The target is a SET domain-containing protein-lysine N-methyltransferase.

Target sequence: MRLSPGLAIKKSSINGKGCFATAYFPRGKKIAEYAGERITNAEAERRAHRRRVLRICAIDSRWSLDGSRGGNGTHYINHSCEPNGYMKILYGHIQFYALRDILPGEEITIDYEYTLHSDKKRCYCGAKTCRGTINKR

Starting minibinder: QKNNSNYVFILEIGDIQLIFALAKPKAAAILLKRILKRLGISKKERKKIMKEFYKKVKEYKKKVKQ

In silico complex, binder last:
Amino acid sequence: MRLSPGLAIKKSSINGKGCFATAYFPRGKKIAEYAGERITNAEAERRAHRRRVLRICAIDSRWSLDGSRGGNGTHYINHSCEPNGYMKILYGHIQFYALRDILPGEEITIDYEYTLHSDKKRCYCGAKTCRGTINKR
Amino acid sequence: QKNNSNYVFILEIGDIQLIFALAKPKAAAILLKRILKRLGISKKERKKIMKEFYKKVKEYKKKVKQ
């Protein structure tokens, strides 16, 4: 795995491993692109069936990216109820942007608006407005 | 208020993360439904997920109009 510039993967206080800034990202600045193997949606469906661990980003009616292999570390970006980043899809590219200034050493986070788990997954983001679980439900 | 939410629908099931563009909801819905079936997610739970997905599509459409 080759990391995107300005990122490091470290143990996270939020969940497992996390993605941390090693450079300054001012508000509105592009942090990185989601990287992975470009696959057909049919192949994405097959991989979802066969794998316990998978990270798939659907681009359009034909194509997805599998961030599990050939990724650049952005697939480790964890949830926060008060995130410092956000995600866009532009022209078939999946991109992460700074929602506010991000200093070196900070964990980069986005708001996971929906998760499905057998148990509600506890959220350890530390935000003052934290809803206590990653699930909205 | 803007930028606190993604322009995507993020679904996490165990160690599987799925991300879908809200701008292309028909394509996203088809793949999402197929993957949920392949994962063995119950019909009841699939209906809940799709309801939430379309709710986010509506919210996305309002956001981009502004």

All structures and effects on binding here are computed predictions, not measurements.

Quick pass on L39T: it looks binding-neutral in the prediction. Binder Leu39, in the first helix, only grazes target Ala48, and threonine makes no lasting contact. There seems to be little to lose here, and the starting sequence remains the working design.

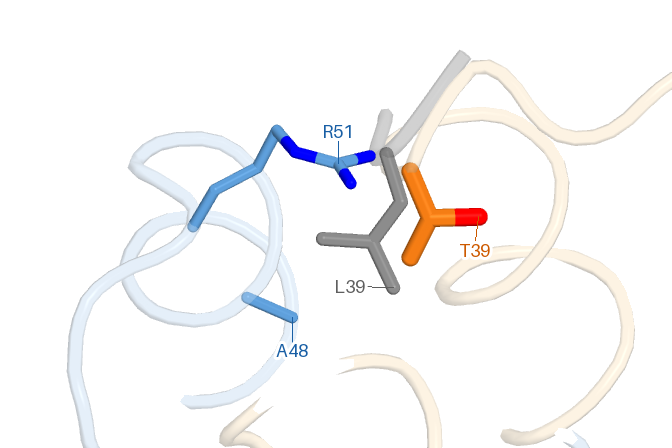
L39T beside target Ala48 and Arg51, with the old side chain in gray, the new one in orange and target residues in blue. These views use one predicted model apiece and draw its polar contacts as dashes; the description keeps to bonds found in a majority of the models.

Predicted affinity following N3D/N4S/S5N/Q17A turns out lower. In the binder's second strand, Ala17 keeps the backbone pairing with target Leu54 and Ile56 but lacks glutamine's hydrogen bond to target Tyr112. In the N-terminal loop, Asp3 and Ser4 only brush the target, while Asn5 takes over Asn6's hydrogen bonds to the backbone of target Met87 and Asp111. The missing glutamine is a plausible culprit, though the swaps are not separated.

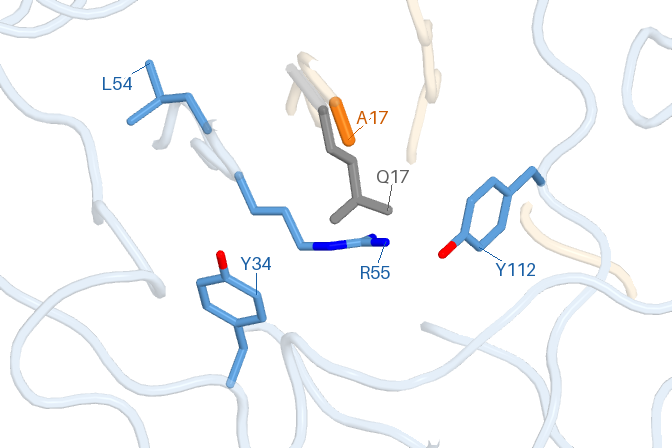
Q17A with target Tyr34, Leu54, Arg55 and Tyr112.

With L11I, the binder is predicted to grip the target about the same. Either side chain at this first-strand position rests against target Tyr114, which suggests that the contact tolerates a change in branching. Binder Asn6 loses its hydrogen bond to the target Met87 backbone at no evident cost. Leu11 stays.

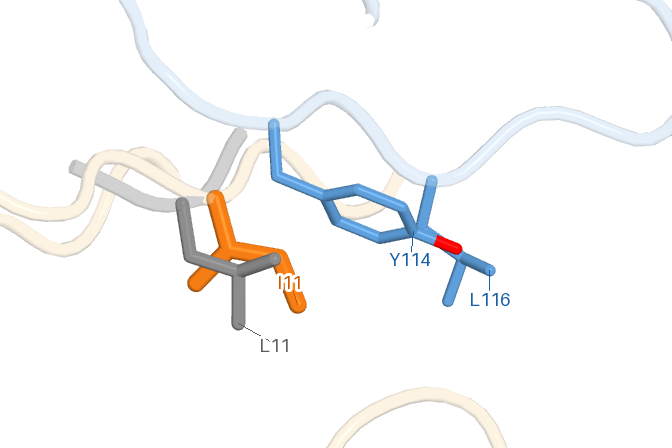
L11I next to target Tyr114 and Leu116.

Modelled binding after Q17I is far worse than that of the working design. This mutant cannot be placed reliably on the target, so it has no new contacts to read. Isoleucine is branched near the backbone and has no amide to hydrogen-bond with target Tyr112, so the site probably needs the reach and polar tip of binder Gln17.

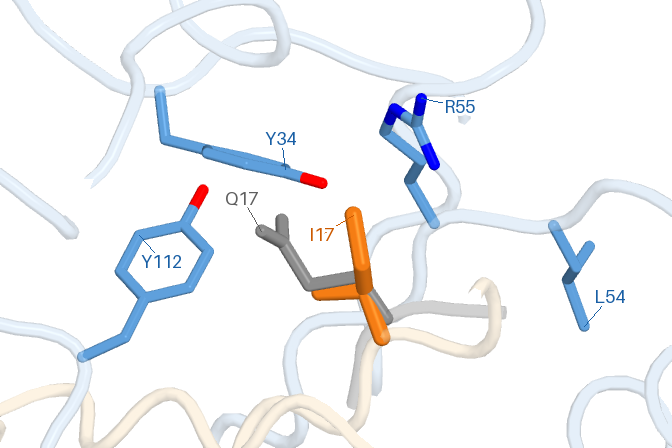
Q17I laid onto the working design's pose, with target Tyr34, Leu54, Arg55 and Tyr112.

Here is the call for G14A: predicted binding is sharply down, and no trustworthy complex emerges. Binder Gly14 sits in the turn between the strands and hardly meets target Leu116, so its contacts don't explain the drop. Glycine can adopt backbone angles that strain other residues, and the turn may need that freedom or lack room for a methyl group.

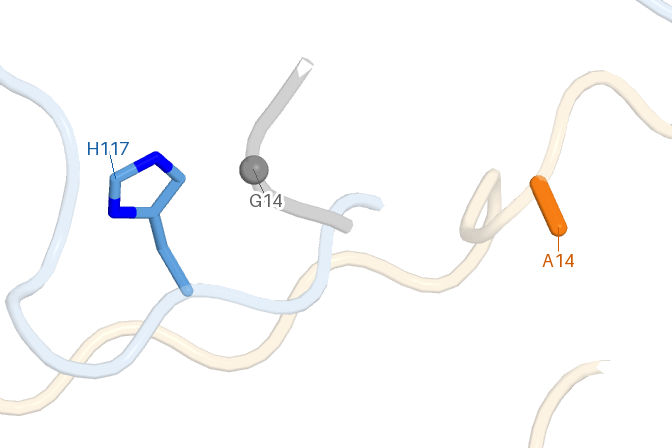
G14A superimposed on the working design's pose, near target His117.

Next is A21N, and computed affinity is greatly improved. Ala21, in the binder's second strand, only skims target Ala58, Ile59 and Ile89. Asn21 pairs its backbone with Ala58, hydrogen-bonds to the Ile59 backbone and lies against Ile89. Its amide appears to fasten this end of the strand by satisfying an exposed backbone group.

The turn adjusts too, as binder Gly14 gains a backbone bond to target Leu116 and binder Asp15 loses its bond to target Leu54. This mutant becomes the working design.

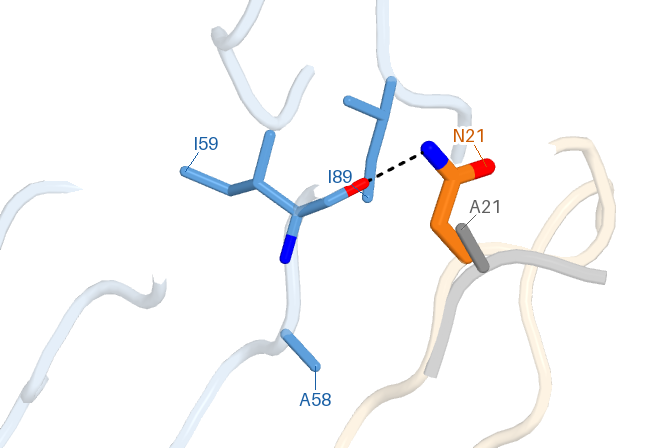
A21N with target Ala58, Ile59 and Ile89.

A quick look at L18E: it seems to hurt predicted binding badly. Binder Leu18, in the second strand, leans on target Ile56, whereas the glutamate mutant finds no dependable binding position. The likely problem is the cost of taking a charged group out of water and setting it against a hydrophobic side chain.

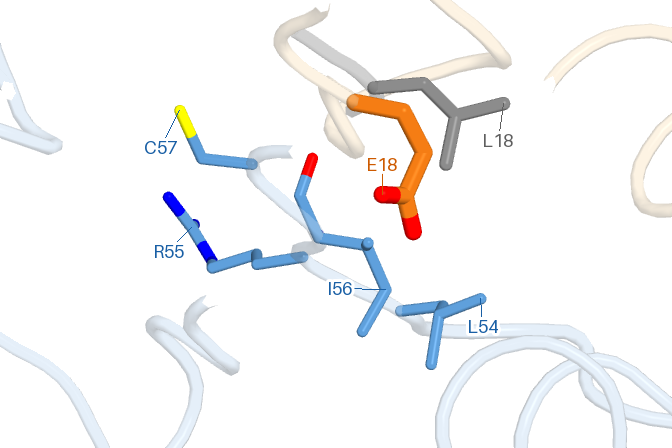
L18E overlaid on the working design's pose, with target Leu54, Arg55, Ile56 and Cys57.

Affinity following S5N/E12G/I16S/E52R is predicted to be higher. Binder Asn5 hydrogen-bonds to the backbone of target Met87 and Asp111, while its neighbour Asn6 switches to backbone pairing with Met87. In the first strand, Gly12 gives up glutamate's packing against target Tyr112 and Thr115 but stays paired with target Tyr114 and Leu116.

In the second strand, Ser16 trades contact with target Arg52 and Val53 for a hydrogen bond to the target Leu54 backbone. The binder's own Arg52, in the second helix, keeps the contact with target Tyr114 and reaches the backbone of target Glu113 and Asn135, despite the like charge of target Arg137 nearby. Better backbone hydrogen bonding may explain the gain, but no single swap can take the credit. All four enter the working design.

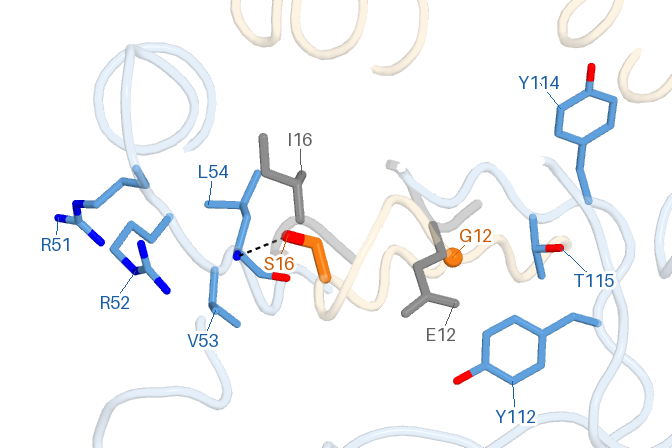
E12G and I16S with target Arg52, Val53, Leu54, Tyr112, Tyr114 and Thr115.

With N6P, the modelled grip is about the same. Proline has no backbone NH to donate, and this loop position loses its pairing with target Met87 and Ile89 and its contact with target Lys88. Meanwhile, binder Ile10 gains a backbone bond to target Tyr114, and binder Arg52 forms a salt bridge with target Glu113. These gains may offset the losses. Asn6 is retained.

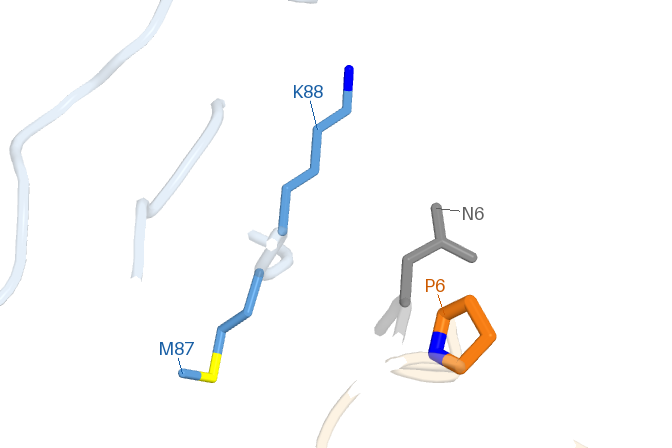
N6P beside target Met87 and Lys88.

Predicted binding after K24H is on par with that of the working design. In the loop following the binder's second strand, both lysine and histidine sit against target Asp60. Neither forms a salt bridge with it, so a full positive charge seems unnecessary. The swap is not carried forward.

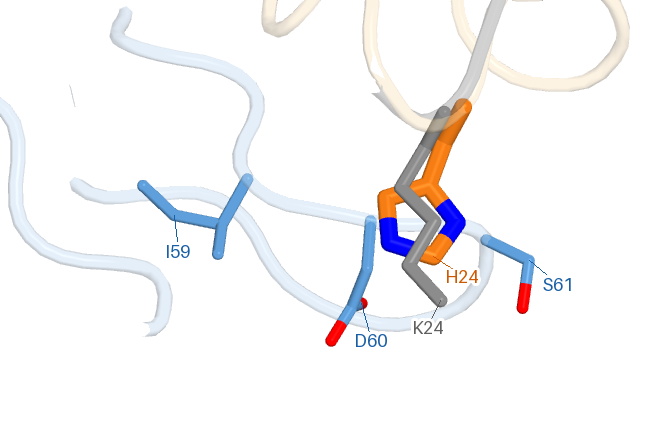
K24H near target Ile59, Asp60 and Ser61.

The call for L11V is that computed binding is flat. Valine still reaches target Tyr114, and binder Ile35 picks up a contact with target Leu54. Together with the isoleucine result, this suggests that several aliphatic shapes serve equally well at position 11. The working design keeps leucine.

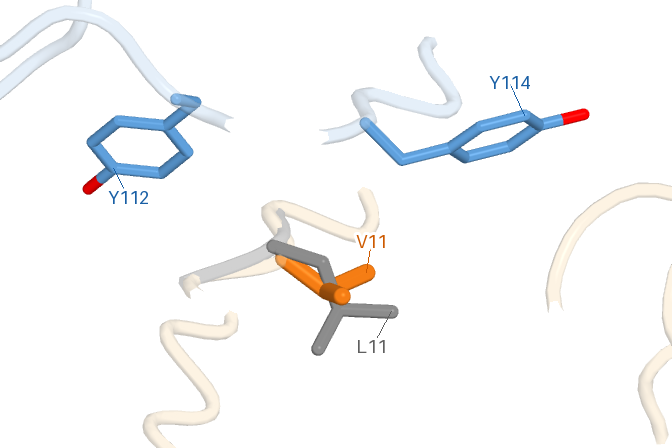
L11V with target Tyr112 and Tyr114.

For N6I/I10N/Q17L/I35F, expected affinity is much worsened, and the binder shifts on the target. Its Ile6 touches target Met87, Lys88 and Ile89 without the former backbone bonds. In its first strand, Asn10 pairs with target Tyr114 and Leu116 where Ile10 paired with Glu113, suggesting a slip in register.

Binder Leu17 loses the hydrogen bonds that glutamine makes to target Tyr112 and the backbone of target Thr74 and Ile77. In the first helix, Phe35 spreads beyond target Ala48 to Ala44, Glu45 and Ile56, without rescuing the mutant. The result fits the earlier losses at position 17, although the other swaps may contribute.

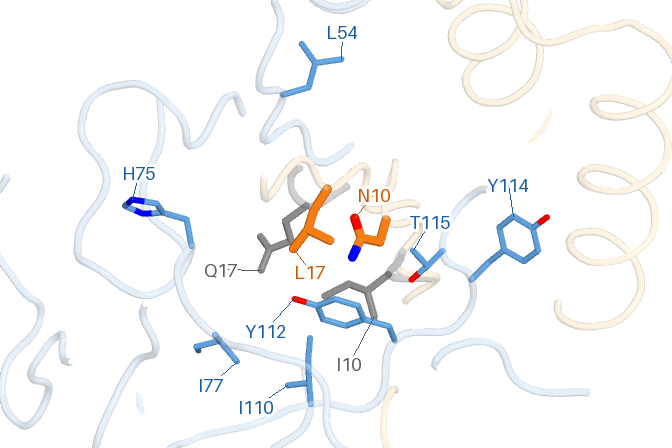
Q17L and I10N among target Leu54, His75, Ile77, Tyr112, Tyr114 and Thr115.

Quick pass on F20L: it appears to weaken modelled binding. Binder Phe20, in the second strand, covers target Ala58, which leucine scarcely reaches. Farther away, binder Gln17 loses its bond to target Thr74, and binder Glu45 and Lys48 stop packing against target Tyr114. A new salt bridge from binder Arg52 to target Glu113 does not make up the difference. The ring may help seat the binder as a whole, and it stays.

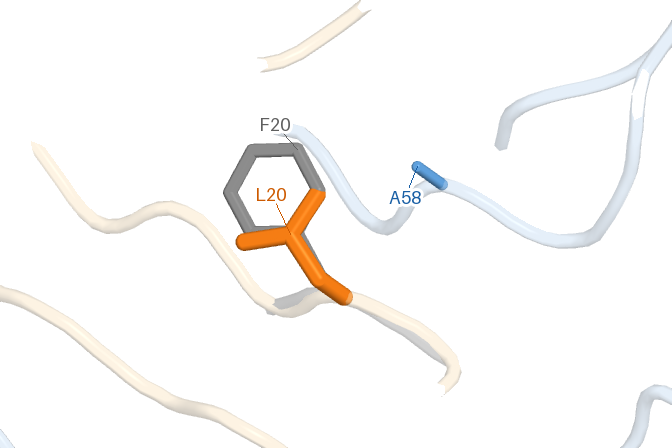
F20L next to target Ala58.

Computed affinity following N5D/G12F/I35L/E45L turns out far lower. Binder Asp5 lacks asparagine's side-chain hydrogen bond donor and loses hold of target Met87 and Asp111. Binder Phe12 keeps the strand pairing and adds contact with target Tyr112, Thr115 and His117, while Leu35 meets target Glu45 instead of Ala48.

In the binder's second helix, Leu45 still touches target Tyr114 and Leu116 but forfeits the hydrogen bond to Tyr114 and the salt bridge to target Lys121. The lost polar contacts seem to outweigh the added packing, though the blame cannot be divided among the swaps.

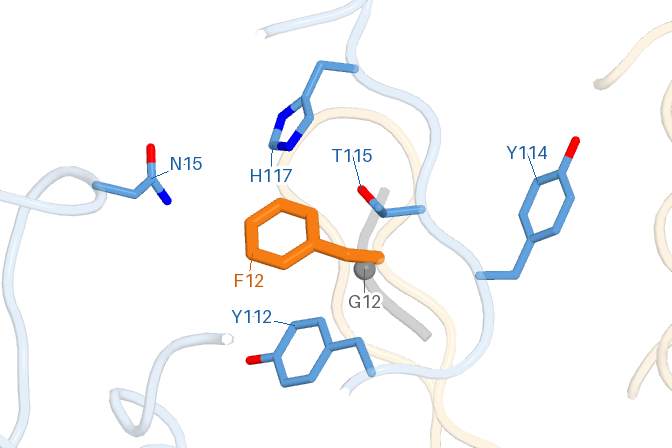
G12F with target Asn15, Tyr112, Tyr114, Thr115 and His117.

With L11V/D15N/I19V/N21F, the binder is expected to grip the target worse. Its Val11, neutral alone, now only grazes target Tyr114, and its new Asn15 in the turn drops a hydrogen bond to the target's Asn15. In the second strand, Val19 loses target Tyr34 and picks up Ile94. Binder Phe21 adds packing against target Cys57, Gly92 and Ile94 but cannot bond to the target Ile59 backbone as asparagine does. Given the A21N result, that loss is a reasonable suspect, though it is not isolated here.

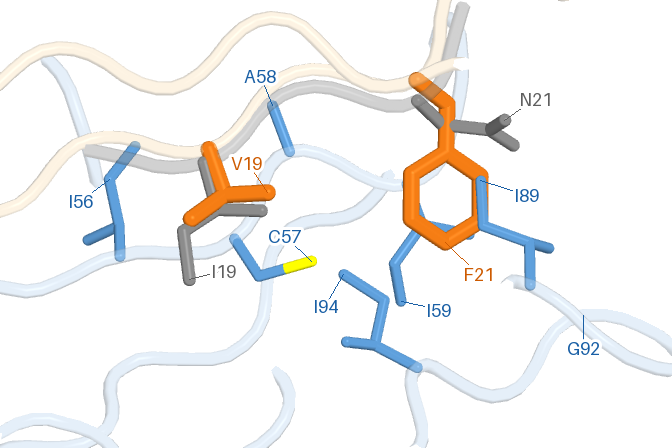
I19V and N21F with target Cys57, Ala58, Ile59, Ile89, Gly92 and Ile94.

Binding after I41V is predicted to match that of the working design. From the loop between the binder's helices, either residue reaches target Leu116, so the extra carbon looks dispensable. Binder Glu45 loses its packing against target Tyr114 with no clear penalty. Ile41 remains.

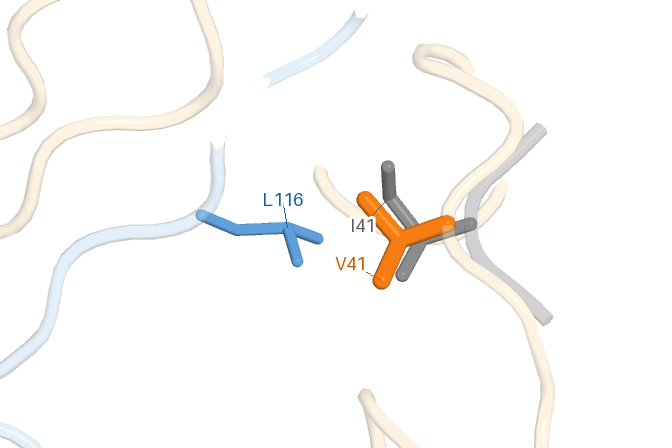
I41V beside target Leu116.

Here is the call for N3D/N6S/G12H/I13L: modelled binding is down. Binder Asp3 loses asparagine's hydrogen bonds to target Asp111 and Glu113, perhaps because those acidic residues repel it, and Ser6 also lets go of the target. In the first strand, His12 adds contact with target Tyr112 and Thr115, and Leu13 settles against target Leu116. Extra packing again accompanies a looser N-terminal loop, but the neutral N6P result cautions against blaming position 6 alone.

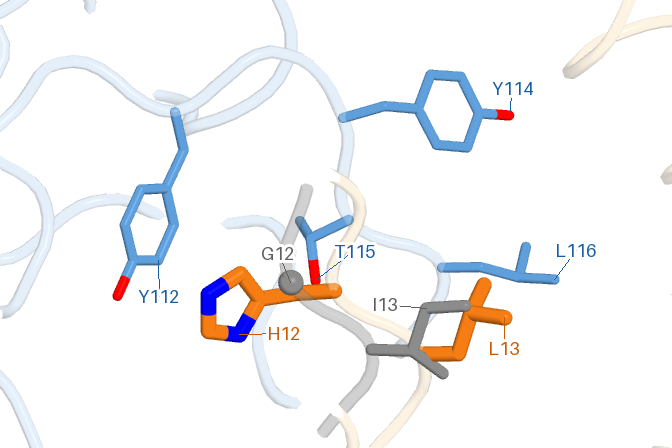
G12H and I13L with target Tyr112, Tyr114, Thr115 and Leu116.

For N3I/F20I/A27D/R38F, predicted affinity is worsened. Binder Ile3 cannot make asparagine's side-chain hydrogen bonds, and Ile20, like leucine before it, hardly reaches target Ala58. In the first helix, Asp27 touches target Ser61 just as alanine does. Binder Phe38 keeps arginine's packing against target Glu45, Ala48 and His49 but loses the salt bridge to that glutamate. Any of these losses could matter, and none of the swaps is kept.

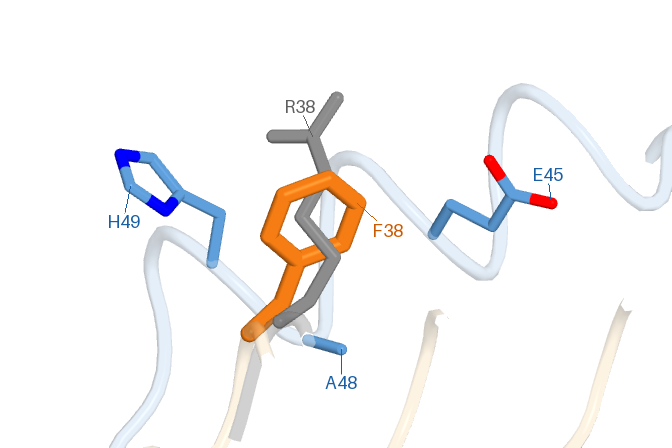
R38F facing target Glu45, Ala48 and His49.

The best design overall carries S5N/E12G/I16S/A21N/E52R. It is predicted to bind far better than the starting minibinder, and its interface is modelled with confidence.

Final sequence: QKNNNNYVFILGIGDSQLIFNLAKPKAAAILLKRILKRLGISKKERKKIMKRFYKKVKEYKKKVKQ

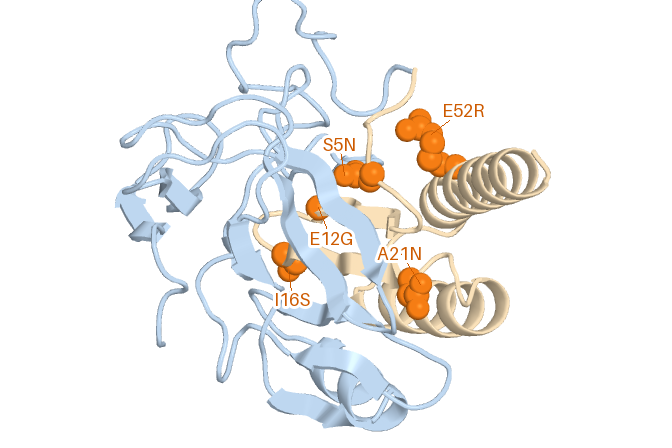
The whole final complex, with the target in pale blue, the binder in pale orange and side chains that differ from the start as orange spheres.

For this target, the predictions favor a hairpin that pairs its backbone with target Leu54 to Ala58 on one side and Glu113 to Leu116 on the other, secured by well-placed amides. Binder Gln17 reaches target Tyr112 and the backbone of Thr74 and Ile77, while binder Asn21 bonds to the target Ile59 backbone. Single swaps support both amides, along with glycine at binder position 14, a hydrophobic leucine at 18 and an aromatic ring at 20.

Less certainly, because the evidence comes from grouped swaps, they favor asparagines at binder positions 3 and 5, small residues at 12 and 16, and arginine at 52. The same caution applies to the salt bridges from binder Arg38 to target Glu45 and from binder Glu45 to target Lys121. Binder positions 11 and 41 accept similar aliphatic residues, and 6, 24 and 39 tolerate the single swaps tried.

The changes to avoid, by these predictions, are adding a side chain at 14, putting a negative charge at 18, trimming the ring at 20 and replacing the key amides with hydrophobic groups. Mutants that gain packing while giving up those hydrogen bonds are consistently predicted to bind worse.